Q: The target is bacterial methenyltetrahydrofolate cyclohydrolase.

Target sequence: MPPAKDVDGVSFSQQGRLALGQPDIAPSTPLGGLLLLRHYGIEVAGRHAVVIGRSPVVGRPLALLLLAADATVTICHSRTRNLADITRQADILLAAAGQPGLVTPDMVKPGTVVVDFGVSVIDGKLVGDVDPAVSERAGALTPVPGGTGPVTTAGLACNLLHLAGLWPDWPPR

Starting nanobody sequence: DVQLQASGGGSVQAGGSLRLSCVASQNIIGISYVGWYRQVPGSQRERVALIGGGLIRYAGSVEGRFTISRDNAKNSIYLQMNNLKPEDSAVYYCRAFNFLNYWGQGTQVTVSS

Computed backbone of the complex, before any changes:
């Protein structure tokens, strides 16, 4: 697929640019997460961002976007040993593992900003990767539903504006 | 800005029931995690009940006696409290969050022997 037709940033060409620190566009879900952080004034540069999950459409591009935004990034996944020890170090914890309730309150330090990209269906209801009780310890937490979903649409719109030449400073670095 | 208004507290004898209500100033209940917490003077607030998307959690001391619910059309959160005990006496706070935390002002529940 030519890069100019890849509005959701999933082609090898667009992901290759992202990996080299020269993003043109990026997948809308992880972009939406960055837009959400920017909207709430959450500084990413110099902060420790821990990403749980490494899928090509969320976890991997999310980690690379955070790196391009000058975060110190740790990437975790299902084979990570001592996950809770790593997640407790995070200033920003981003869950994209697709495992309901994976992140529990004891896995975050007080005040952590938590972004939940998980969407699973259990008994007909949407459930994220983060136990809602984490909200009692975190400084901020996106709910599921209602957190990253609306901002994902905004990320796609921004990709379209950028590809049309109307927003050259996109995506955020 | 989101404001939460809690109501429905009062005095009741042990074994009685109360229904707490909480109304949000904006239409956010359906896209928020919502809950009820309680606090006795000198102690930290403790979770009574929490709806997190598709999951509901209760404190062990209230499970089977209390029921949290919400009505998205009325932008409201409820706590039905049955078989009340003196140990349930506290200020009850409703809570909603959609990235940030919003707390109600609290409503006093007093359960006498």
């Amino acid at each position: 697929m030519p890069p100019a037709k890849d509005v959701d940033g999933v082609s090898f060409s667009q992901q290759g640019r992202l990996a080299l620190g020269q993003p043109d566009i990026a997948p809308s879900t992880p972009l939406g997460g960055l837009l959400l952080l920017r909207h709430y004034g959450i500084e990413v540069a110099g902060r420790h961002a821990v990403v749980i999950g490494r899928s090509p459409v969320v976890g991997r591009p999310l980690a690379l976007l955070l790196l391009a935004a000058d975060a110190t990034v740790t990437i975790c996944h299902s084979r990570t040993r001592n996950l809770a020890d790593i997640t407790r170090q995070a200033d920003i914890l981003l869950a994209a593992a697709g495992q309901p309730g994976l992140v529990t309150p004891d896995m975050v330090k007080p005040g952590t900003v938590v972004v939940d990209f998980g969407v699973s269906v259990i008994d007909g209801k949407l459930v994220g990767d983060v136990d809602p009780a984490v909200s009692e310890r975190a400084g901020a937490l996106t709910p599921v539903p209602g957190g990253t979903g609306p901002v994902t649409t905004a990320g796609l719109a921004c990709n379209l504006l950028h590809l049309a030449g109307l927003w050259p400073d996109w995506p955020p670095r | 800005d989101v404001q939460l208004q809690a109501s429905g507290g009062g005095s009741v004898q042990a074994g009685g029931s109360l229904r707490l209500s909480c109304v949000a100033s904006q239409n956010i209940i359906g896209i928020s995690y919502v809950g009820w917490y309680r606090q006795v003077p000198g102690s930290q607030r403790e979770r009574v009940a929490l709806i997190g998307g598709g999951l509901i959690r209760y404190a062990g001391s209230v499970e089977g006696r209390f029921t949290i619910s919400r009505d998205n059309a009325k932008n409201s959160i409820y706590l039905q409290m049955n078989n009340l005990k003196p140990e349930d006496s506290a200020v009850y706070y409703c809570r909603a969050f959609n990235f940030l935390n919003y707390w109600g002002q609290g409503t006093q529940v007093t359960v006498s022997s």

A: All structures and effects of sequence changes described here are inferred from computer predictions, not measured.

Q: The first step changes the nanobody's Arg95 to Asn and Leu100 to Tyr, both in CDR3. What happens?

A: The pair is expected to enhance affinity. Arg95 hydrogen-bonds to target Ser135, whereas Asn95 has no lasting contact. Leu100 rests against target Tyr40; the larger Tyr100 keeps that contact, hydrogen-bonds to the same residue's backbone and reaches target Ala140. That gain may outweigh the loss, though neither swap is tested alone here. Both carry forward.

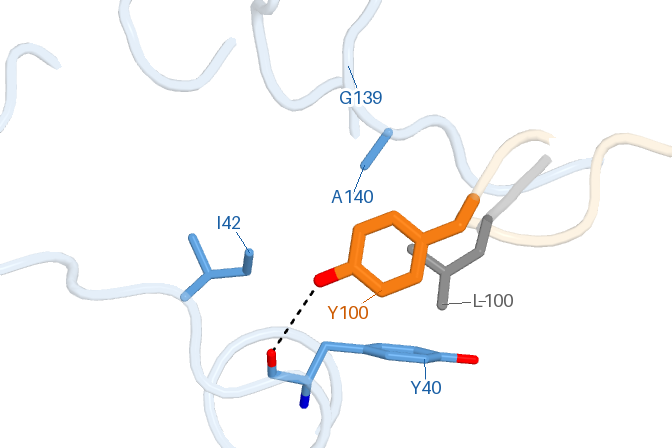
Leu100 to Tyr, with the old side chain gray, the new one orange, and target Tyr40, Ile42, Gly139 and Ala140 blue. Throughout, dashed lines are the polar contacts of just the one model drawn; the text follows the consensus of the predictions, so the two can differ.

Q: What about Leu55 to Met in CDR2?

A: Predicted binding is about the same. Leucine lies against target Val127, while the flexible methionine settles on no partner, suggesting that the leucine contact contributes little. The swap is not kept.

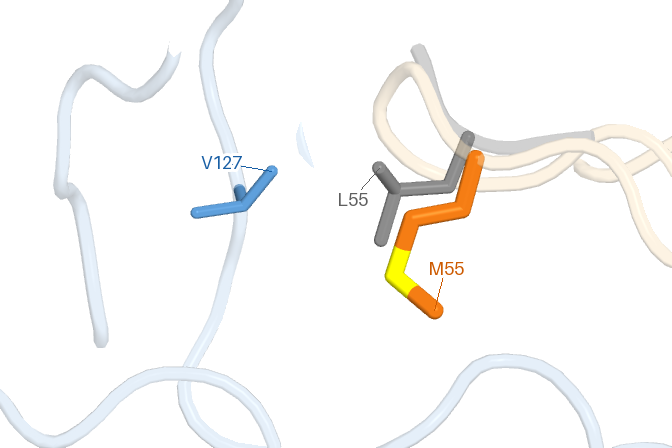
Leu55 to Met beside target Val127.

Q: And Leu55 to Met together with Tyr33 to Ile in CDR1?

A: This design is expected to be a stronger binder. Ile33 keeps the tyrosine's contacts with target Pro132, Leu141 and Pro143, gives up a hydrogen bond to Val144 and adds contact with Ser135. Met55 now nestles against target Gly101, Val127, Asp131 and Pro132. Binder Gly53 gains a backbone hydrogen bond with target Gly128, although binder Phe99 loses one with target Leu141.

Since methionine alone makes no difference, the smaller residue at 33 may let CDR2 settle closer. Both swaps join the best design so far.

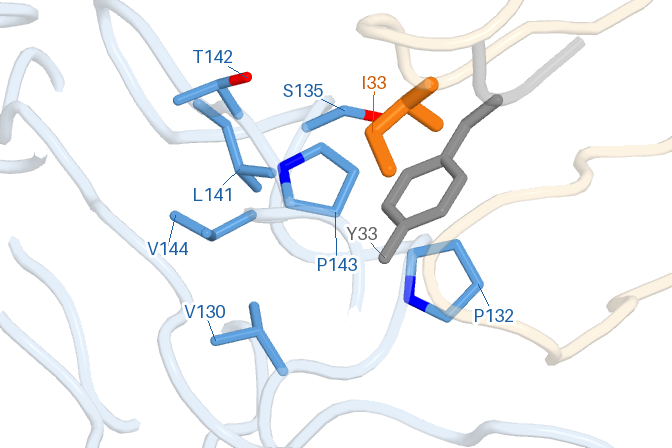
Tyr33 to Ile among target Pro132, Ser135, Leu141, Pro143 and Val144.

Q: How does Leu50 to Tyr in CDR2 fare?

A: Predicted binding is far weaker. Leu50 sits against Pro132 and Ala133 on a target helix. The variant cannot be placed reliably, so its contacts are unknown, but a bulky ring with a polar tip may not fit this small nonpolar patch. Leucine stays.

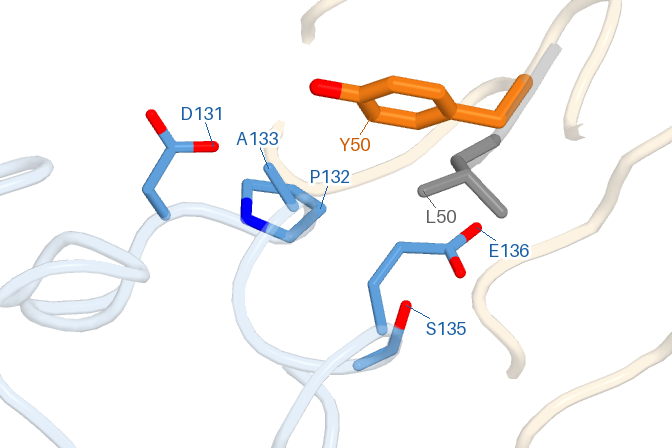
Leu50 to Tyr near target Pro132, Ala133 and Glu136.

Q: What comes of Ser32 to Asn in CDR1 with Arg57 to Ile in CDR2?

A: They are expected to reduce affinity sharply, and both are dropped. Ser32 only grazes target Pro143, but Arg57 forms a salt bridge with target Asp131 and leans on Pro132. No trustworthy arrangement emerges for the variant. Losing the charge pair is a plausible cause, though Asn32 could contribute.

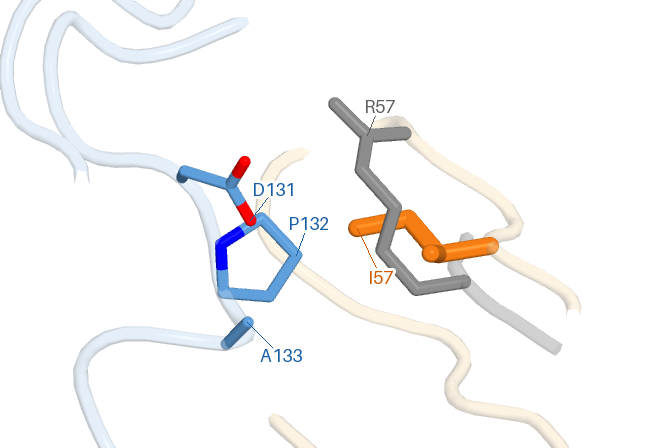
Arg57 to Ile near target Asp131, Pro132 and Ala133.

Q: The next step changes Leu50 to Asp and, in CDR3, Phe99 to Ile. What is the result?

A: A much weaker binder is expected, and its position on the target is uncertain. Aspartate would put a charge where leucine covers target Pro132 and Ala133. Isoleucine would lack the reach of Phe99 across a largely hydrophobic target patch of Leu36, Leu37, Tyr40, Ile42, Ala140 and Thr142. Either could be responsible, and neither is kept.

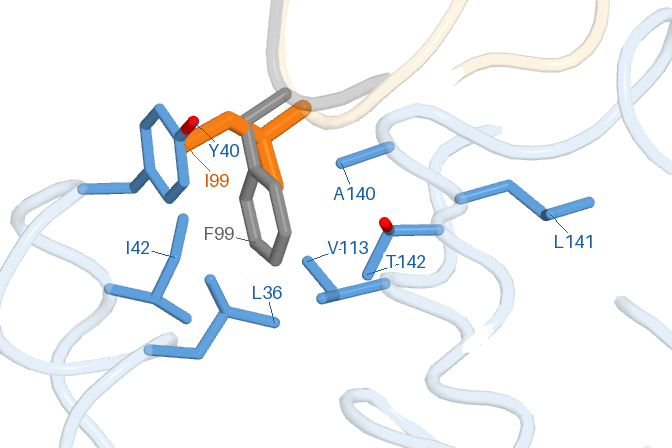
Phe99 to Ile, overlaid on the earlier design's pose, among target Leu36, Tyr40, Ile42 and Ala140.

Q: What about Gly52 to Arg and Gly54 to Pro in CDR2?

A: Predicted binding is weaker. Both glycines only skim the target. Arg52 adds a salt bridge with target Asp116 and hydrogen bonds to the backbone of Val130 and Thr142, while Pro54 meets target Lys125 and Val127. However, the hydrogen bonds from binder Tyr37 to target Glu136 and from binder Gly53 to target Gly128 disappear. Making room for new contacts may displace more useful ones, and the glycines remain.

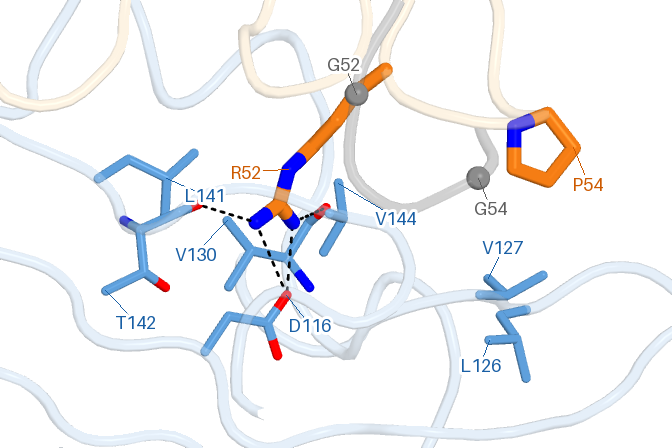
Gly52 to Arg and Gly54 to Pro with target Asp116, Val127, Val130 and Thr142.

Q: In the same loop, what do Gly54 to Phe and Met55 to Val do?

A: They are expected to reduce affinity greatly. Phe54 reaches target Lys125, but Val55 retains only Pro132 of methionine's target partners, and binder Gly53 loses its bond to target Gly128. A short, branched side chain probably cannot span the same surface, and replacing glycine may also reshape the loop. Both are set aside.

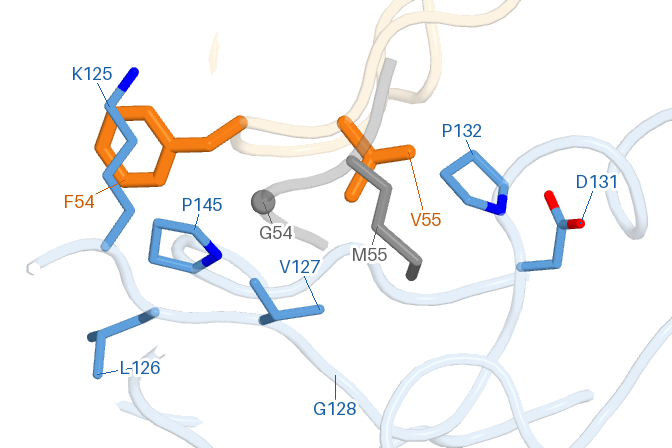
Gly54 to Phe and Met55 to Val near target Lys125, Val127, Gly128 and Pro132.

Q: And Ile31 to Asn in CDR1 with Gly53 to Tyr in CDR2?

A: This variant is expected to be a weaker binder and is not adopted. Asn31 rests on target Pro143, which isoleucine only brushes. Tyr53 keeps the backbone bond to target Gly128, contacts Asp116, Val130 and Val144, and hydrogen-bonds to Thr142. Binder Met55 loses touch with target Asp131, but the contacts do not clearly explain the decline.

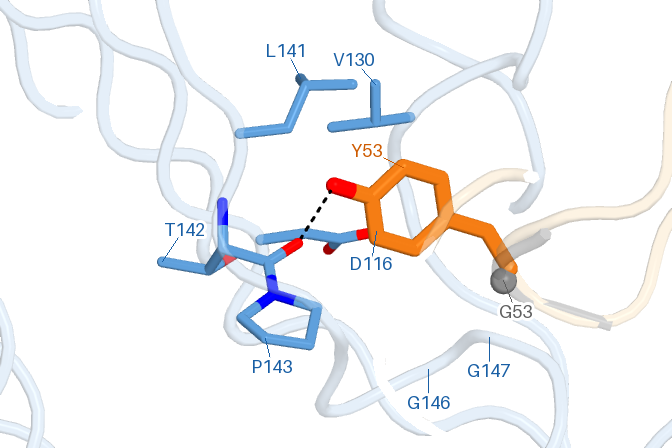
Gly53 to Tyr among target Asp116, Val130 and Thr142.

Q: What does Asn95 to Arg, restoring the starting residue, do?

A: Predicted binding is stronger, and Arg95 enters the best design so far. Asparagine has no stable partner, whereas the longer arginine hydrogen-bonds to the backbone of target Ser135. This suggests that the first step's gain comes from Tyr100, although the surrounding design now differs.

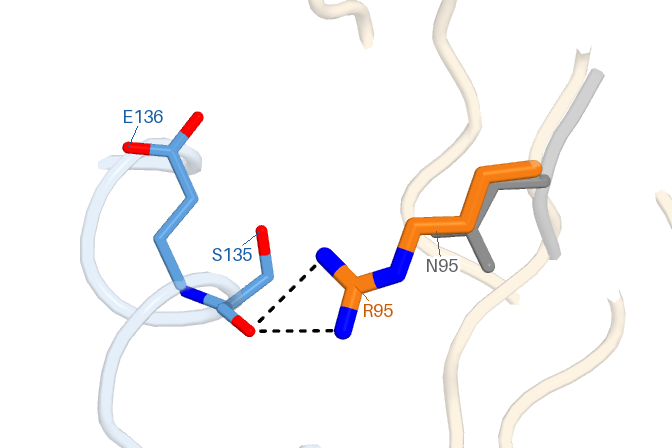
Asn95 to Arg beside target Ser135 and Glu136.

Q: How about Phe97 to Met and Tyr100 to Phe in CDR3?

A: The pair is expected to reduce affinity. Phe97 covers target Ser135 and the stretch from Ala138 to Leu141; methionine misses Ala138 and Gly139. Phe100 stays on target Tyr40 and adds Ala140. CDR3 gains hydrogen bonds elsewhere, but binder Gly53 loses its bond to target Gly128 and binder Met55 loses some packing. The nanobody may be shifting at CDR2's expense. Neither swap carries forward.

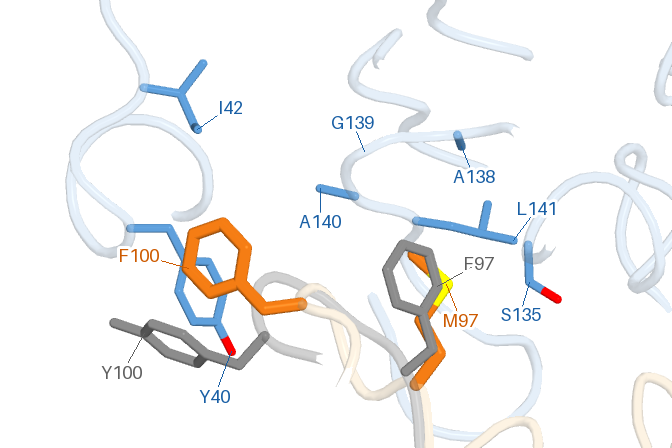
Phe97 to Met and Tyr100 to Phe with target Tyr40, Ser135, Ala138, Gly139 and Ala140.

Q: What follows from Ile31 to Gln and Arg95 to Gln?

A: Predicted binding is much weaker, so both are discarded. Position 31 stays at the fringe with either residue, while Gln95 lacks arginine's hydrogen bond to target Ser135. Despite added contacts at binder positions 99 and 100, CDR2 loses contacts with target Gly101, Val127 and Gly128. This fits a need for arginine's reach, though Gln31 may share the blame.

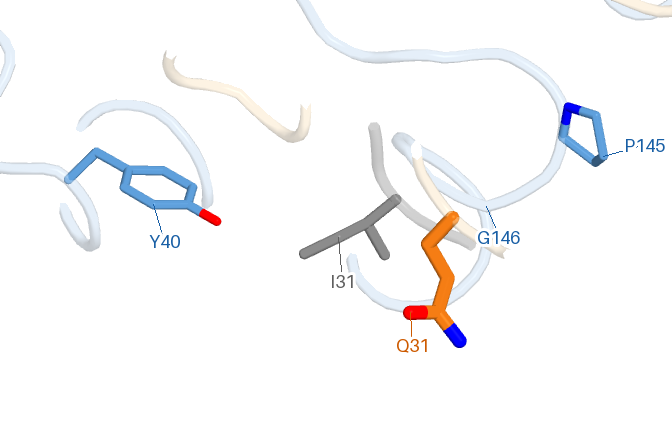
Ile31 to Gln near target Tyr40, Pro145 and Gly146.

Q: And Phe97 to Tyr alone?

A: It is expected to give a weaker binder. Tyrosine adds a hydrogen bond to the backbone of target Leu141 but leaves Ala138 and Gly139. Other contacts rearrange: binder Gly54 gains a backbone bond with target Leu126, while binder Gly53 loses its bond with target Gly128. Accommodating the hydroxyl seems to cost more than the new bonds repay. Phe97 stays.

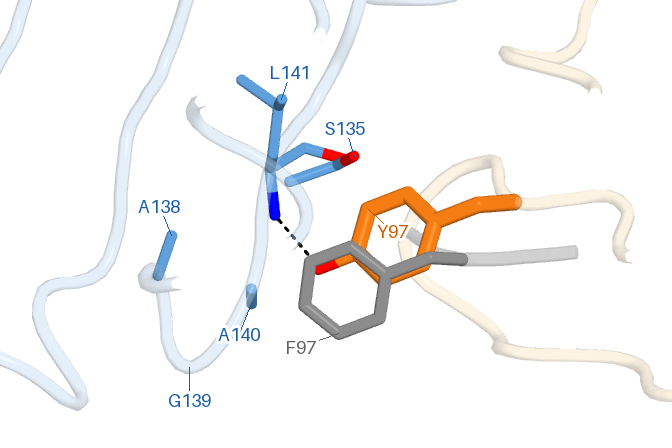
Phe97 to Tyr against target Ser135, Ala138, Gly139 and Leu141.

Q: What if the step is Phe97 to Val with Phe99 to Val?

A: Predicted binding is weaker. Val97 hardly reaches target Ser135, and Val99 keeps only target Tyr40 from the broad patch under the original ring. Valine is hydrophobic too, so the loss probably reflects size and shape. Both phenylalanines are retained.

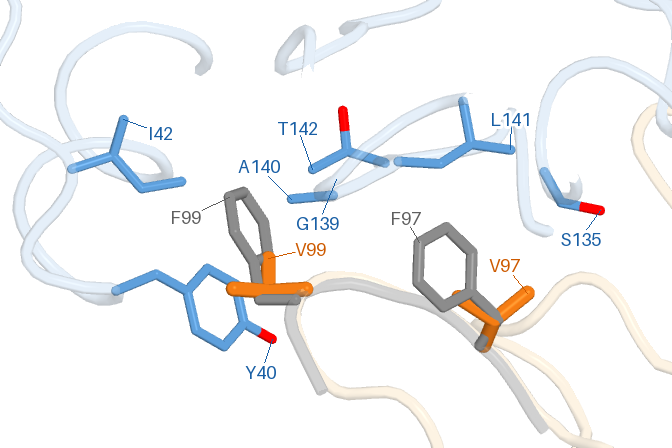
Phe97 to Val and Phe99 to Val with target Tyr40, Ile42, Ser135 and Leu141.

Q: What is the effect of Gly30 to Arg in CDR1?

A: Expected affinity is essentially unchanged. Glycine lightly touches target Pro145 and Gly146, and arginine adds only a glancing contact with Pro150. It apparently finds no useful partner at this edge, and the best design so far keeps Gly30.

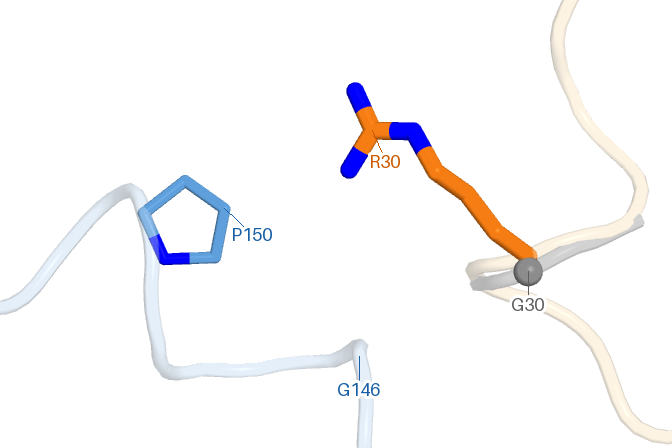
Gly30 to Arg near target Gly146 and Pro150.

Q: And Ile33 to Glu?

A: This swap is expected to reduce affinity severely and is rejected. Ile33 lies against target Pro132, Ser135, Leu141 and Pro143, a mostly nonpolar surface. The variant has no dependable placement, but burying an unpaired negative charge there would probably be costly.

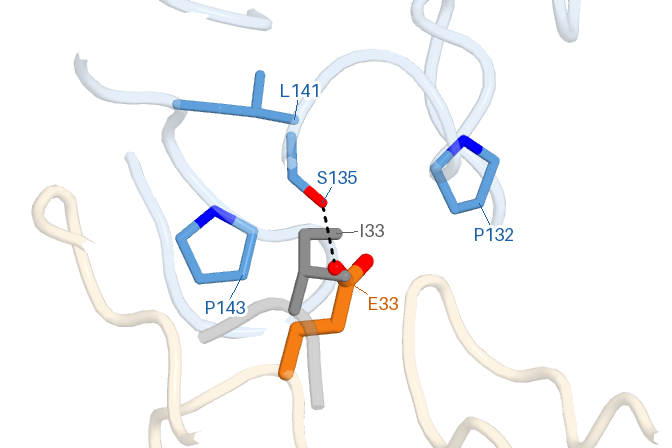
Ile33 to Glu among target Pro132, Ser135, Leu141 and Pro143.

Q: What about Ile31 to Leu with Met55 to Thr?

A: A far weaker binder is expected. Position 31 remains peripheral, while Thr55 trades methionine's broad packing for a faint touch on target Pro132. Binder Gly53 again loses its bond to target Gly128, and new hydrogen bonds from CDR3 apparently do not compensate. The short, polar threonine is the likelier cause, though it is not tested alone. Neither swap is kept.

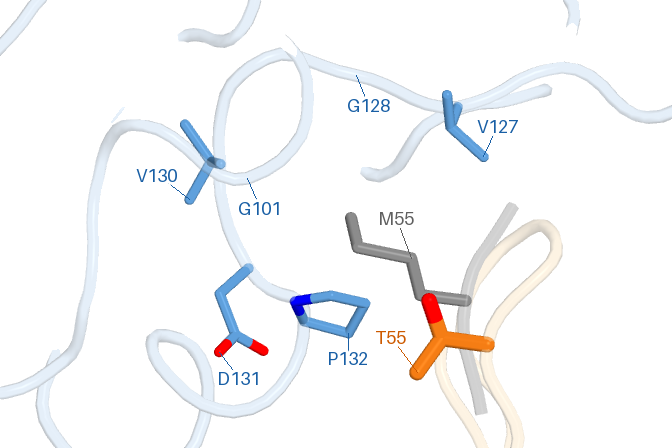
Met55 to Thr near target Gly101, Val127, Asp131 and Pro132.

Q: Which design is best overall?

A: It is the one carrying Tyr33 to Ile, Leu55 to Met and Leu100 to Tyr, with Arg95 restored. Its predicted binding is far stronger than the starting nanobody's, and its interface is modelled with confidence.

Final sequence: DVQLQASGGGSVQAGGSLRLSCVASQNIIGISIVGWYRQVPGSQRERVALIGGGMIRYAGSVEGRFTISRDNAKNSIYLQMNNLKPEDSAVYYCRAFNFYNYWGQGTQVTVSS

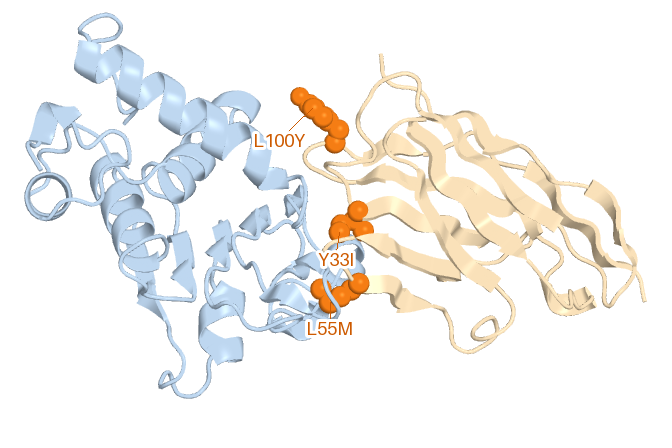
The whole final complex, with the target pale blue, the binder pale orange and side chains that differ from the start as orange spheres.

Q: What does this target want from a binder?

A: The predictions favor well-fitted nonpolar side chains flanked by polar anchors. Around target Pro132, that means compact Ile33, Leu50 and the long, flexible Met55, which settles in when paired with Ile33. In CDR3 they favor aromatic rings: Phe97 along target Ala138 to Leu141, Phe99 on the patch around target Leu36 and Ile42, and Tyr100 against target Tyr40.

The modelled anchors are Arg57 pairing with target Asp131, framework Tyr37 and Arg47 holding target Glu136, and Arg95 reaching the backbone of target Ser135. Of these, only Arg95 is supported by a single swap. Glycines at binder positions 52 to 54 are also favored, probably because they let CDR2 lie close enough for backbone bonds with target Gly128 and Val144.

The predictions argue against negative charge on the nonpolar patch, a bulky ring at binder position 50, shorter side chains at 55, 57, 95, 97 or 99, and a hydroxyl at 97. They also suggest judging each new contact by what it displaces, since several variants gain hydrogen bonds yet are expected to bind more weakly.